The starting design was an antibody Fv modelled against TmcE from Actinomycetes, with CDR-H3 and CDR-L2 lying over a helical face of the target. All structures and outcomes here were computed, not measured, with effects on binding inferred from predicted complexes.

Target: MFETLKEVLVDKLEADPEEITPEATVEDAGLDSLSIVELSIILEKDHAIAITDDELLAAPTIGDMARLMEERNAAL

Starting design: VH: QVKLVQSGAEVKKPGASVKVSCKASGYNVANLGFAWVRQAPGQGLEWIGEILPKEGETNYAQKFQGRATMTADTSTSTVYMELSSLRSEDTAVYYCARLLKLLRLLYVWGQGTTVTVSS VL: DIQMTQSPSSLSASVGDRVTITCQASQDIDEYLNWYQQKPGKAPKLLIYYASKLLSGVPSRFSGSGSGTDYTFTISSLQPEDIATYYCQQGYSSPLTFGGGTKVEIK

Folding the sequences together gives this model.
């Protein structure tokens, strides 16, 4: 899920690809925390992963967001 | 969170130009989108245009095409809107706002800049 | 350009009333519809985005719904601090367009 998230951040939200690591924040990648609103919609609409902006805001790093994506994608 | 601080009120004569600034403290504006919206006294909201500084891309409402110019200075974290050939109808409060590019919504707004055009 | 027809232009209601405001787009906008509150002398403030998603920190009495061309904004129980003008805005295509606004007053 990390590589999927990185692709969304770079291609859709124009993040700096060299700044995207599991330990980085979205601000480290050149985005603001408000980009989380767009990320939530993209994940639900384009990837069928239902994560709210509140849940993504609670995640401290990009790696934590990717783990949340893995949990939601695997949930049955 | 981005905080947007706009330049002070302006009084202009018809035919002049005005340049309003919008400082986005705490962020590199190169990766951010911004829109400008105005509101004449007692009227609704009117979109003037938008700027995406990274791509150097601007879009203007047709009404403002040729009169409005939006620019960014990434070294000062500031975006600008210049409106030329001012008329009394351009009297309004001018807002900058942080544009979320894909959802195309205006999340954080500046405090507004009053521009008065009078002879 | 996508025209946004917002109604009513004004309304007056009592504290505790359910308030409903509608927006109709001139074409399908695929739920790219946002709602703003503007108090007198202040900049607008985003409340609802993508038709129905409540922004963090916005009271739960505010809600939105709709699809296609028809969208609704609701205040389930009007409070004195909700006196404002409300605007819809489509984000489907440029130019971004706003509804004409709805001025909400307390009787």
């Amino acid at each position: 899920m990390f590589e999927t998230l990185k692709e969304v951040l770079v291609d859709k939200l124009e993040a700096d690809p060299e700044e995207i690591t599991p330990e980085a924040t979205v601000e480290d990648a050149g985005l603001d925390s408000l980009s989380i609103v767009e990320l939530s919609i993209i994940l639900e609409k384009d990837h069928a992963i239902a994560i709210t902006d509140d849940e993504l805001l609670a995640a401290p790093t990009i790696g934590d967001m990717a783990r949340l994506m893995e949990e939601r994608n695997a949930a049955l | 969170q981005v905080k947007l601080v706009q330049s002070g009120a302006e009084v202009k004569k018809p035919g002049a130009s005005v340049k309003v600034s919008c400082k986005a403290s705490g962020y590199n504006v190169a990766n951010l989108g911004f829109a400008w919206v105005r509101q004449a006294p007692g009227q609704g909201l009117e979109w003037i245009g938008e700027i995406l500084p990274k791509e150097g891309e601007t879009n203007y409402a047709q009404k403002f095409q040729g009169r409005a110019t939006m620019t960014a200075d990434t070294s000062t974290s500031t975006v600008y809107m210049e409106l030329s050939s001012l008329r009394s109808e351009d009297t309004a409060v001018y807002y900058c706002a942080r544009l979320l590019k894909l959802l195309r919504l205006l999340y954080v707004w500046g405090q507004g800049t009053t521009v008065t055009v009078s002879s | 350009d996508i025209q946004m027809t917002q109604s009513p232009s004004s309304l007056s209601a009592s504290v505790g009333d359910r308030v409903t405001i509608t927006c109709q787009a001139s074409q399908d906008i695929d739920e790219y519809l946002n709602w703003y509150q503007q108090k007198p002398g202040k900049a607008p403030k985003l409340l609802i985005y993508y038709a129905s998603k409540l922004l963090s920190g916005v009271p739960s009495r505010f809600s939105g719904s709709g699809s296609g061309t028809d969208y609704t904004f609701t205040i389930s129980s009007l409070q004195p601090e909700d006196i404002a003008t409300y605007y819809c805005q489509q984000g489907y295509s440029s130019p971004l367009t706003f509804g004409g606004g709805t001025k909400v007053e307390i009787k």

Numbering runs sequentially along each chain. Binder residues are labelled VH or VL, and unlabelled residues belong to the target.

At the centre, VH L100, VH L102 and VH L103 covered a patch comprising L34, V37, E38, I41 and I42, while the CDR-H3 backbone hydrogen-bonded to E38. VH Y107 rested on L34, and VL Y49 and VL Y50 on I41. Salt bridges ringed this core: VH R98 with D32, VH K101 with E14, VL D30 with K45 and VL K53 with E44. Each new design was built from and compared with the best so far, called the template.

## Design 1: VH K101E

VH K101E in CDR-H3 gave a predicted loss. The lysine had packed against E14 and formed a salt bridge with it, while its backbone bonded to E38. The variant could not be placed reliably on the target, possibly because the glutamate faced two acidic residues in this template.

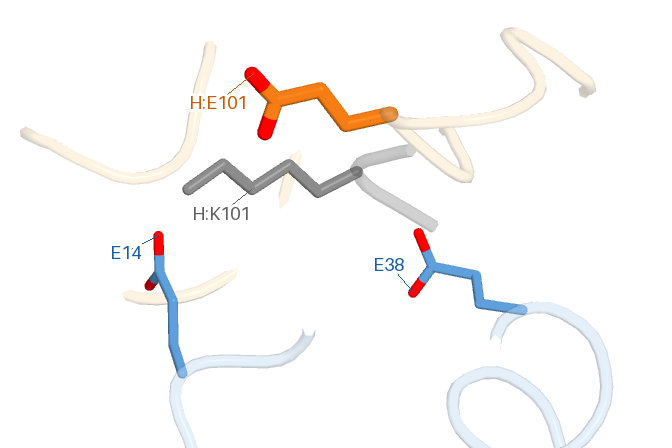
VH K101E near target E14 and E38, with the old side chain gray, the new one orange and target residues blue. Here and below, any dashes link polar atoms that lie close in one sampled model; the discussion ignores those that don't recur across predictions.

## Design 2: VH Y27F/VL Y32H

VH Y27F/VL Y32H left predicted binding about the same. In CDR-H1, phenylalanine lay against D32 as tyrosine had. In CDR-L1, histidine gave up the tyrosine's hydrogen bond to K45 and only grazed that residue, suggesting that this peripheral bond contributed little.

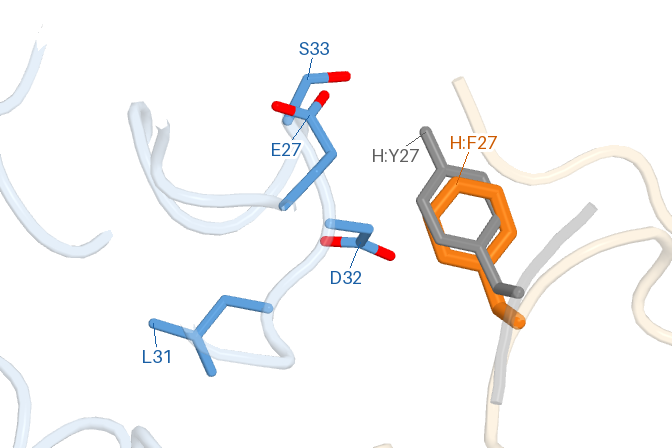
VH Y27F with target E27, L31, D32 and S33.

## Design 3: VH L100S

A predicted gain followed VH L100S, which became the template. The CDR-H3 leucine had contacted L34, V37 and E38. Serine kept the L34 contact and hydrogen-bonded to E38, so a small donor probably suited this spot beside a carboxylate better than a bulky hydrocarbon. VH Y107 also gained packing and a hydrogen bond with S33, while CDR-H1 lost contacts with G30 and D32.

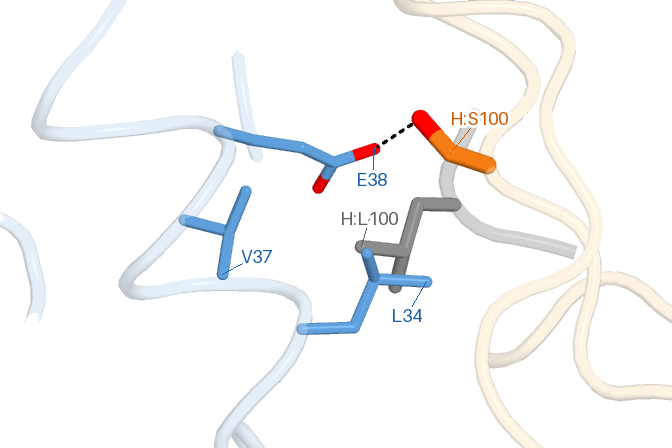
VH L100S with target L34, V37 and E38.

## Design 4: VH Y107S

VH Y107S, at the end of CDR-H3, was neutral in the prediction. Serine still touched L34 but lost the tyrosine's packing and hydrogen bond with S33. New contacts may have compensated: VH N31 bonded to D16, VH R98 bonded to S35, and VH K101 packed against E14.

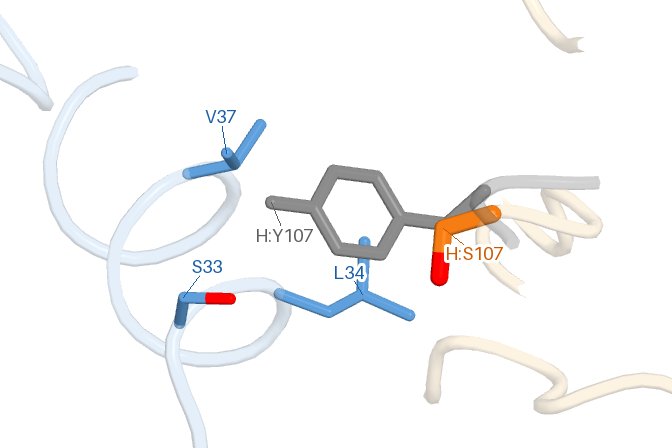
VH Y107S with target S33, L34 and V37.

## Design 5: VH L103F/VL Y49F

Predicted binding held steady with VH L103F/VL Y49F. VH F103 retained the leucine's contacts with E38 and I41 and added a backbone hydrogen bond to E38. In the framework beside CDR-L2, VL F49 covered V37 and I41 as tyrosine had. Both swaps preserved the nonpolar cover of the helix, which may explain the tolerance.

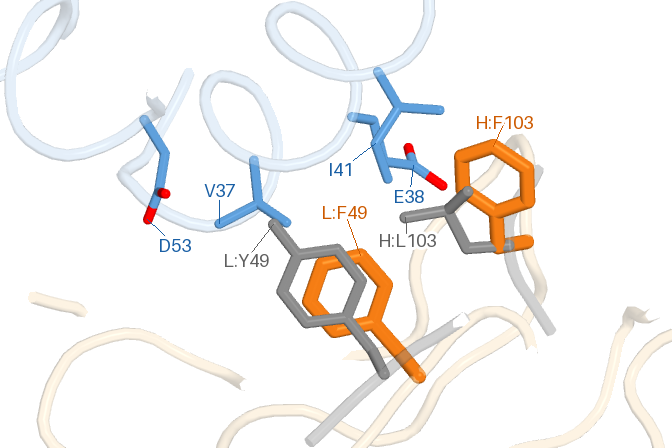
VH L103F/VL Y49F with target V37, E38, I41 and D53.

## Design 6: VH Y107Q

VH Y107Q produced no clear predicted change. Like serine, glutamine kept L34 and let go of S33, while VH R98 reached S35 and VH K101 contacted E14 and E38. This template apparently did not need a ring at VH position 107.

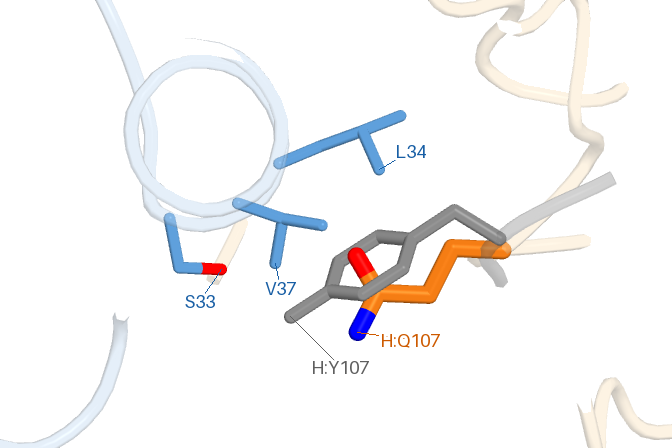
VH Y107Q with target S33, L34 and V37.

## Design 7: VH L32S/S100R

The pair VH L32S/S100R came out level with the template in predicted binding. In CDR-H1, serine exchanged a marginal contact with D32 for a hydrogen bond to E14. VH R100 replaced the serine's bond to E38 with salt bridges to E14 and E38, and bonded to S35. However, the pose shifted and VH R98 lost D32 and L34, so the new interactions seem to have displaced old ones without adding to them.

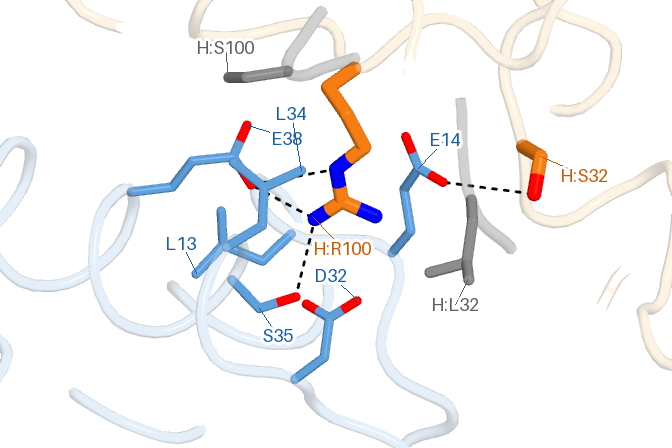
VH L32S/S100R with target E14, D32, L34, S35 and E38.

## Design 8: VH R98W/VL Y32E

VH R98W/VL Y32E brought a predicted gain, and both swaps were carried forward. At the base of CDR-H3, arginine had formed a salt bridge with D32 and touched L34. Tryptophan packed against both, offering a broad ring face in place of a charge. VL position 32 had no stable contact before or after, and VL S56 gained a backbone hydrogen bond to D53. The contacts pointed toward the tryptophan, but this design alone could not separate the swaps.

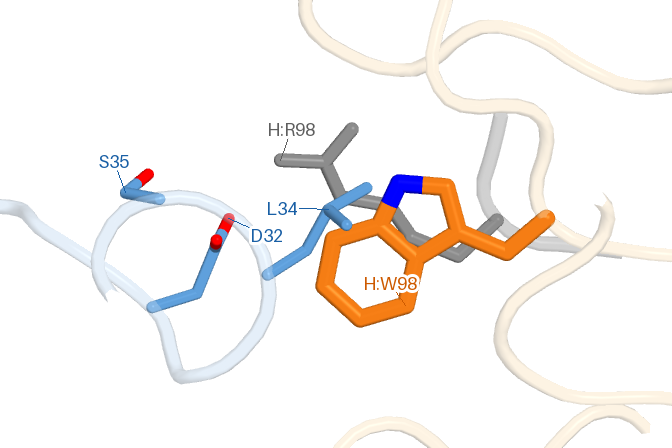
VH R98W with target D32, L34 and S35.

## Design 9: VL Y49K/S56K

With VL Y49K/S56K the predicted loss was large. VL Y49 had covered V37 and I41 and bonded to D53, while VL S56 in CDR-L2 had bonded to D53 and D54. The variant had no dependable binding pose. Although lysines might seem to complement these aspartates, they probably could not replace a ring on nonpolar surface and short, directed hydrogen bonds. Either swap could have been responsible.

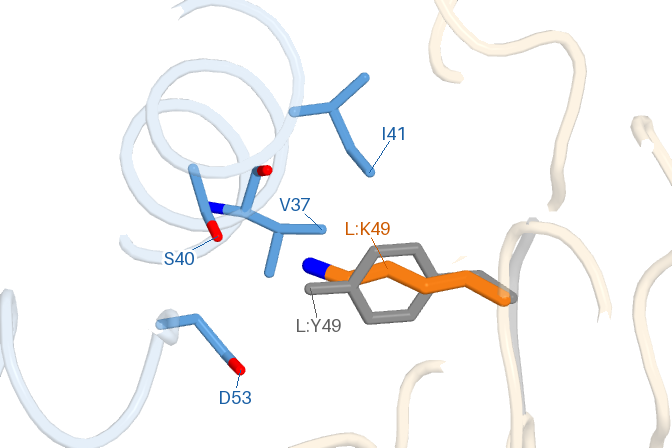
VL Y49K with target V37, S40, I41 and D53, the variant laid onto the earlier design's pose.

## Design 10: VH L103V

VH L103V yielded a predicted gain and became the template. Valine kept E38 and I41 but no longer reached V37, and VH L102 and VL K53 lost contact with I42 and I41, respectively. In return, VH S100 packed against E38 and VL E32 formed a salt bridge with K45, although VL E31 came near the like-charged E44. The shorter side chain may have let the loops settle more favorably on the helix.

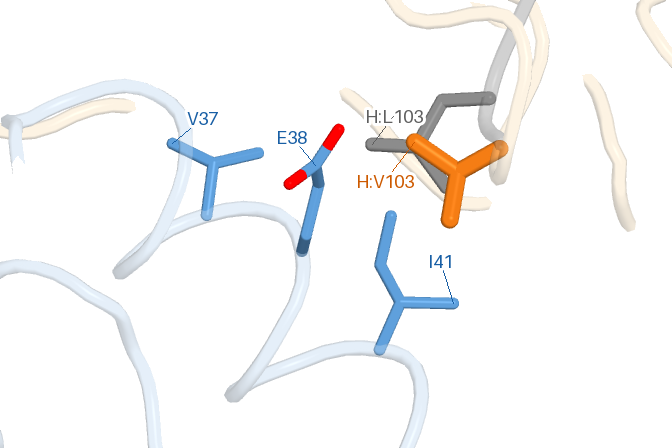
VH L103V with target V37, E38 and I41.

## Design 11: VH N31K/W98R

A predicted loss accompanied VH N31K/W98R. VH position 31 in CDR-H1 made no lasting contact as either residue. VH R98 recovered the D32 salt bridge and touched L34, but the tryptophan's packing against D32 was gone, making this swap the likelier cause.

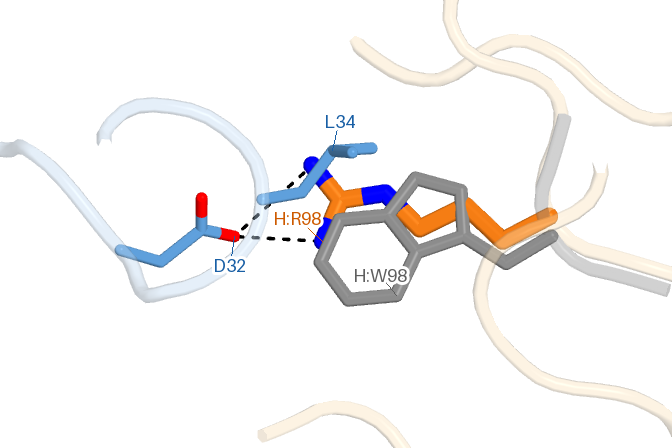
VH W98R, from the paired swap, with target D32 and L34.

## Design 12: VH W98R

VH W98R alone also gave a predicted loss. The same exchange of ring packing for a D32 salt bridge occurred, now isolated from other swaps. Tryptophan was therefore preferred here, plausibly because an exposed ion pair competes with water whereas a large ring buries surface around L34.

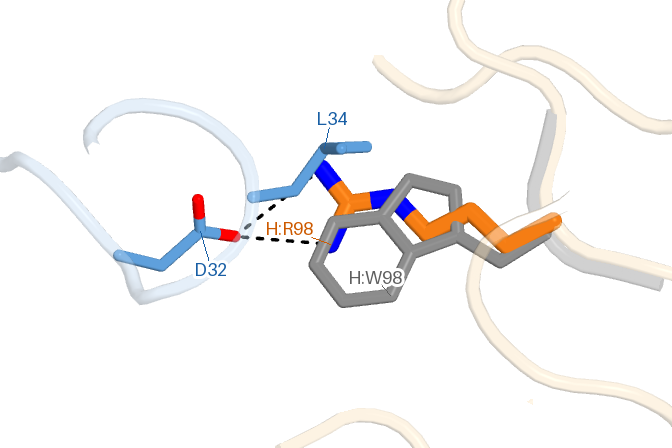
VH W98R with target D32 and L34.

## Design 13: VL L55I/S56V

VL L55I/S56V in CDR-L2 resulted in a predicted loss. VL position 55 only brushed V37 and D53 with either side chain. VL V56 lay against D53 and D54 but made neither of the serine's hydrogen bonds. A nonpolar group beside two carboxylates was the probable cost, although it was not tested alone.

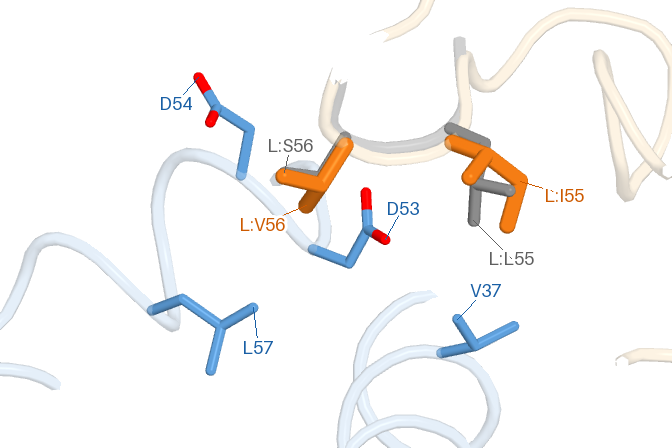
VL L55I/S56V with target V37, D53, D54 and L57.

## Design 14: VH K101E/VL E31K

For VH K101E/VL E31K the result was a predicted gain, and both swaps entered the template. In CDR-L1, lysine removed the like-charge approach to E44, though it made only slight contact. That relief was a plausible but unisolated source of the gain. Unlike in design 1, VH K101 had no persistent target contact to lose, and the glutamate made none either, which may explain why the same swap was now tolerated.

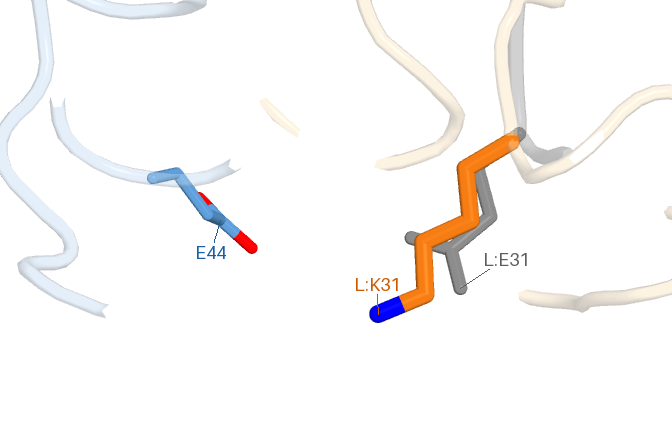
VL E31K with target E44.

## Design 15: VL Y49H/L55Y

VL Y49H/L55Y caused a large predicted loss. VL Y49 had by now packed against V37, S40, I41 and D53, with hydrogen bonds to S40 and to the side chain and backbone of D53. Histidine retained only V37, I41 and one bond to D53. VL Y55 pressed against V37, which leucine had only skimmed, and VL S56 lost its backbone bond to D53 and its packing on D54. The smaller ring, the bulkier neighbor or both may have disturbed this network.

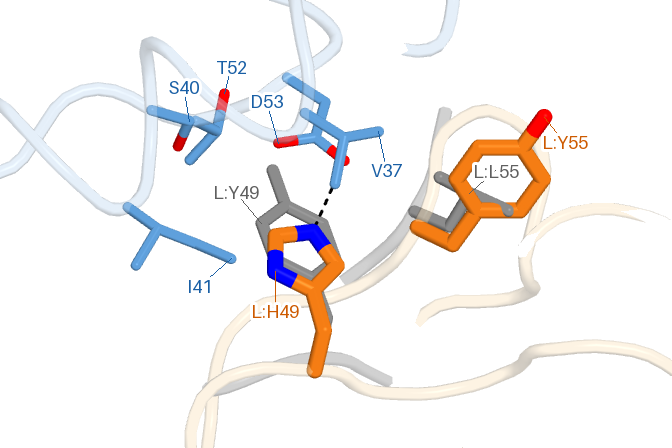
VL Y49H/L55Y with target V37, S40, I41, T52 and D53.

## Design 16: VH Y107F

VH Y107F made little predicted difference. Phenylalanine lost the hydrogen bond to S33 but still packed against S33 and L34, and it also reached V37. The hydroxyl appeared dispensable.

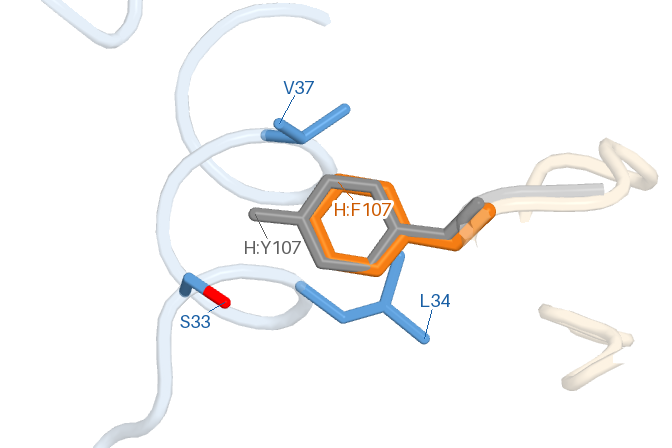
VH Y107F with target S33, L34 and V37.

## Design 17: VH Y107V

A large predicted loss came with VH Y107V. Valine kept only L34, and VH V103 lost its packing against E38. Losing S33 did not by itself explain the result, since serine and glutamine had done so harmlessly in an earlier template. The β-branched side chain may have distorted the loop base, or the ring may have mattered more after the intervening swaps.

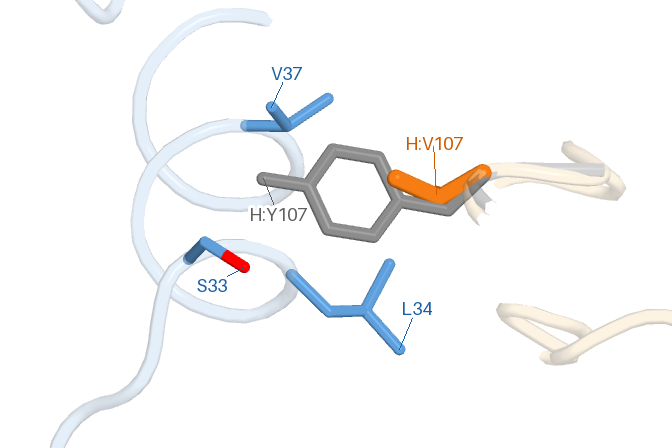
VH Y107V with target S33, L34 and V37.

## Design 18: VL K53N

VL K53N in CDR-L2 gave a predicted gain and was retained. Lysine had packed against E44, formed a salt bridge with it, and bonded to S40 and the I51 backbone. Asparagine made just a hydrogen bond to E44. These reduced contacts did not explain the gain, although a short neutral side chain may be less costly to immobilize and desolvate.

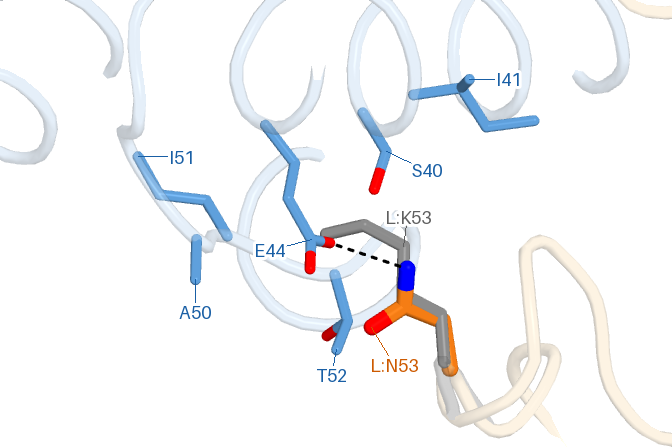
VL K53N with target S40, I41, E44 and I51.

## Final design and target preferences

Design 18 was the best overall, with a confidently modelled interface and a large predicted gain over the start. It carried VH R98W/L100S/K101E/L103V and VL E31K/Y32E/K53N.

Final design: VH: QVKLVQSGAEVKKPGASVKVSCKASGYNVANLGFAWVRQAPGQGLEWIGEILPKEGETNYAQKFQGRATMTADTSTSTVYMELSSLRSEDTAVYYCAWLSELVRLLYVWGQGTTVTVSS VL: DIQMTQSPSSLSASVGDRVTITCQASQDIDKELNWYQQKPGKAPKLLIYYASNLLSGVPSRFSGSGSGTDYTFTISSLQPEDIATYYCQQGYSSPLTFGGGTKVEIK

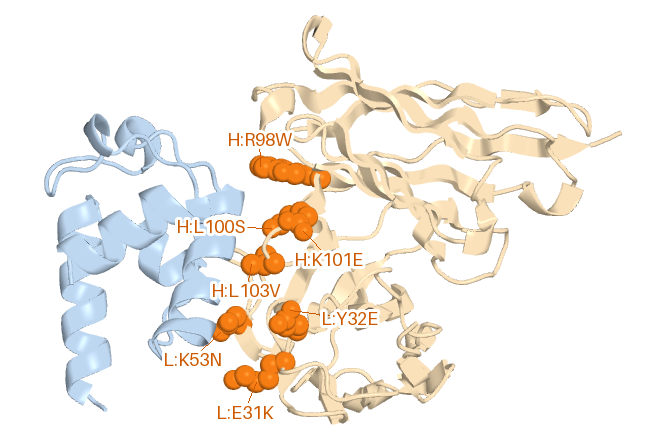
The whole final complex, with the target pale blue, the binder pale orange and side chains that differ from the start as orange spheres.

The predictions favored aromatic cover of the target's helical face, with compact residues between the rings. At the D32–L34 end, they preferred tryptophan to arginine at VH 98 and accepted tyrosine or phenylalanine at VH 107. Over E38 and I41, they favored a small hydrogen-bond donor at VH 100 and valine at VH 103. VL Y49 spanned V37, S40, I41 and D53, with VL Y50 beside it on I41, E44 and K45. Phenylalanine was tolerated at VL 49 in an early template, before the tyrosine's hydrogen-bond network had fully formed.

At the rim, the favored design used short polar residues, with VL S56 bonding to D53 and D54 and VL N53 to E44. It also paired VL K31 with E44, VL E32 with K45 and VH K54 with E14, though none of these salt bridges was tested alone.

The predictions argued against valine at VH 107, against the paired swaps that put lysine or histidine at VL 49 or lysine or valine at VL 56, and against an acid at VH 101 while that position engaged E14. Although the target surface was acidic, additional positive charge was not reliably favored over good packing and well-placed hydrogen bonds.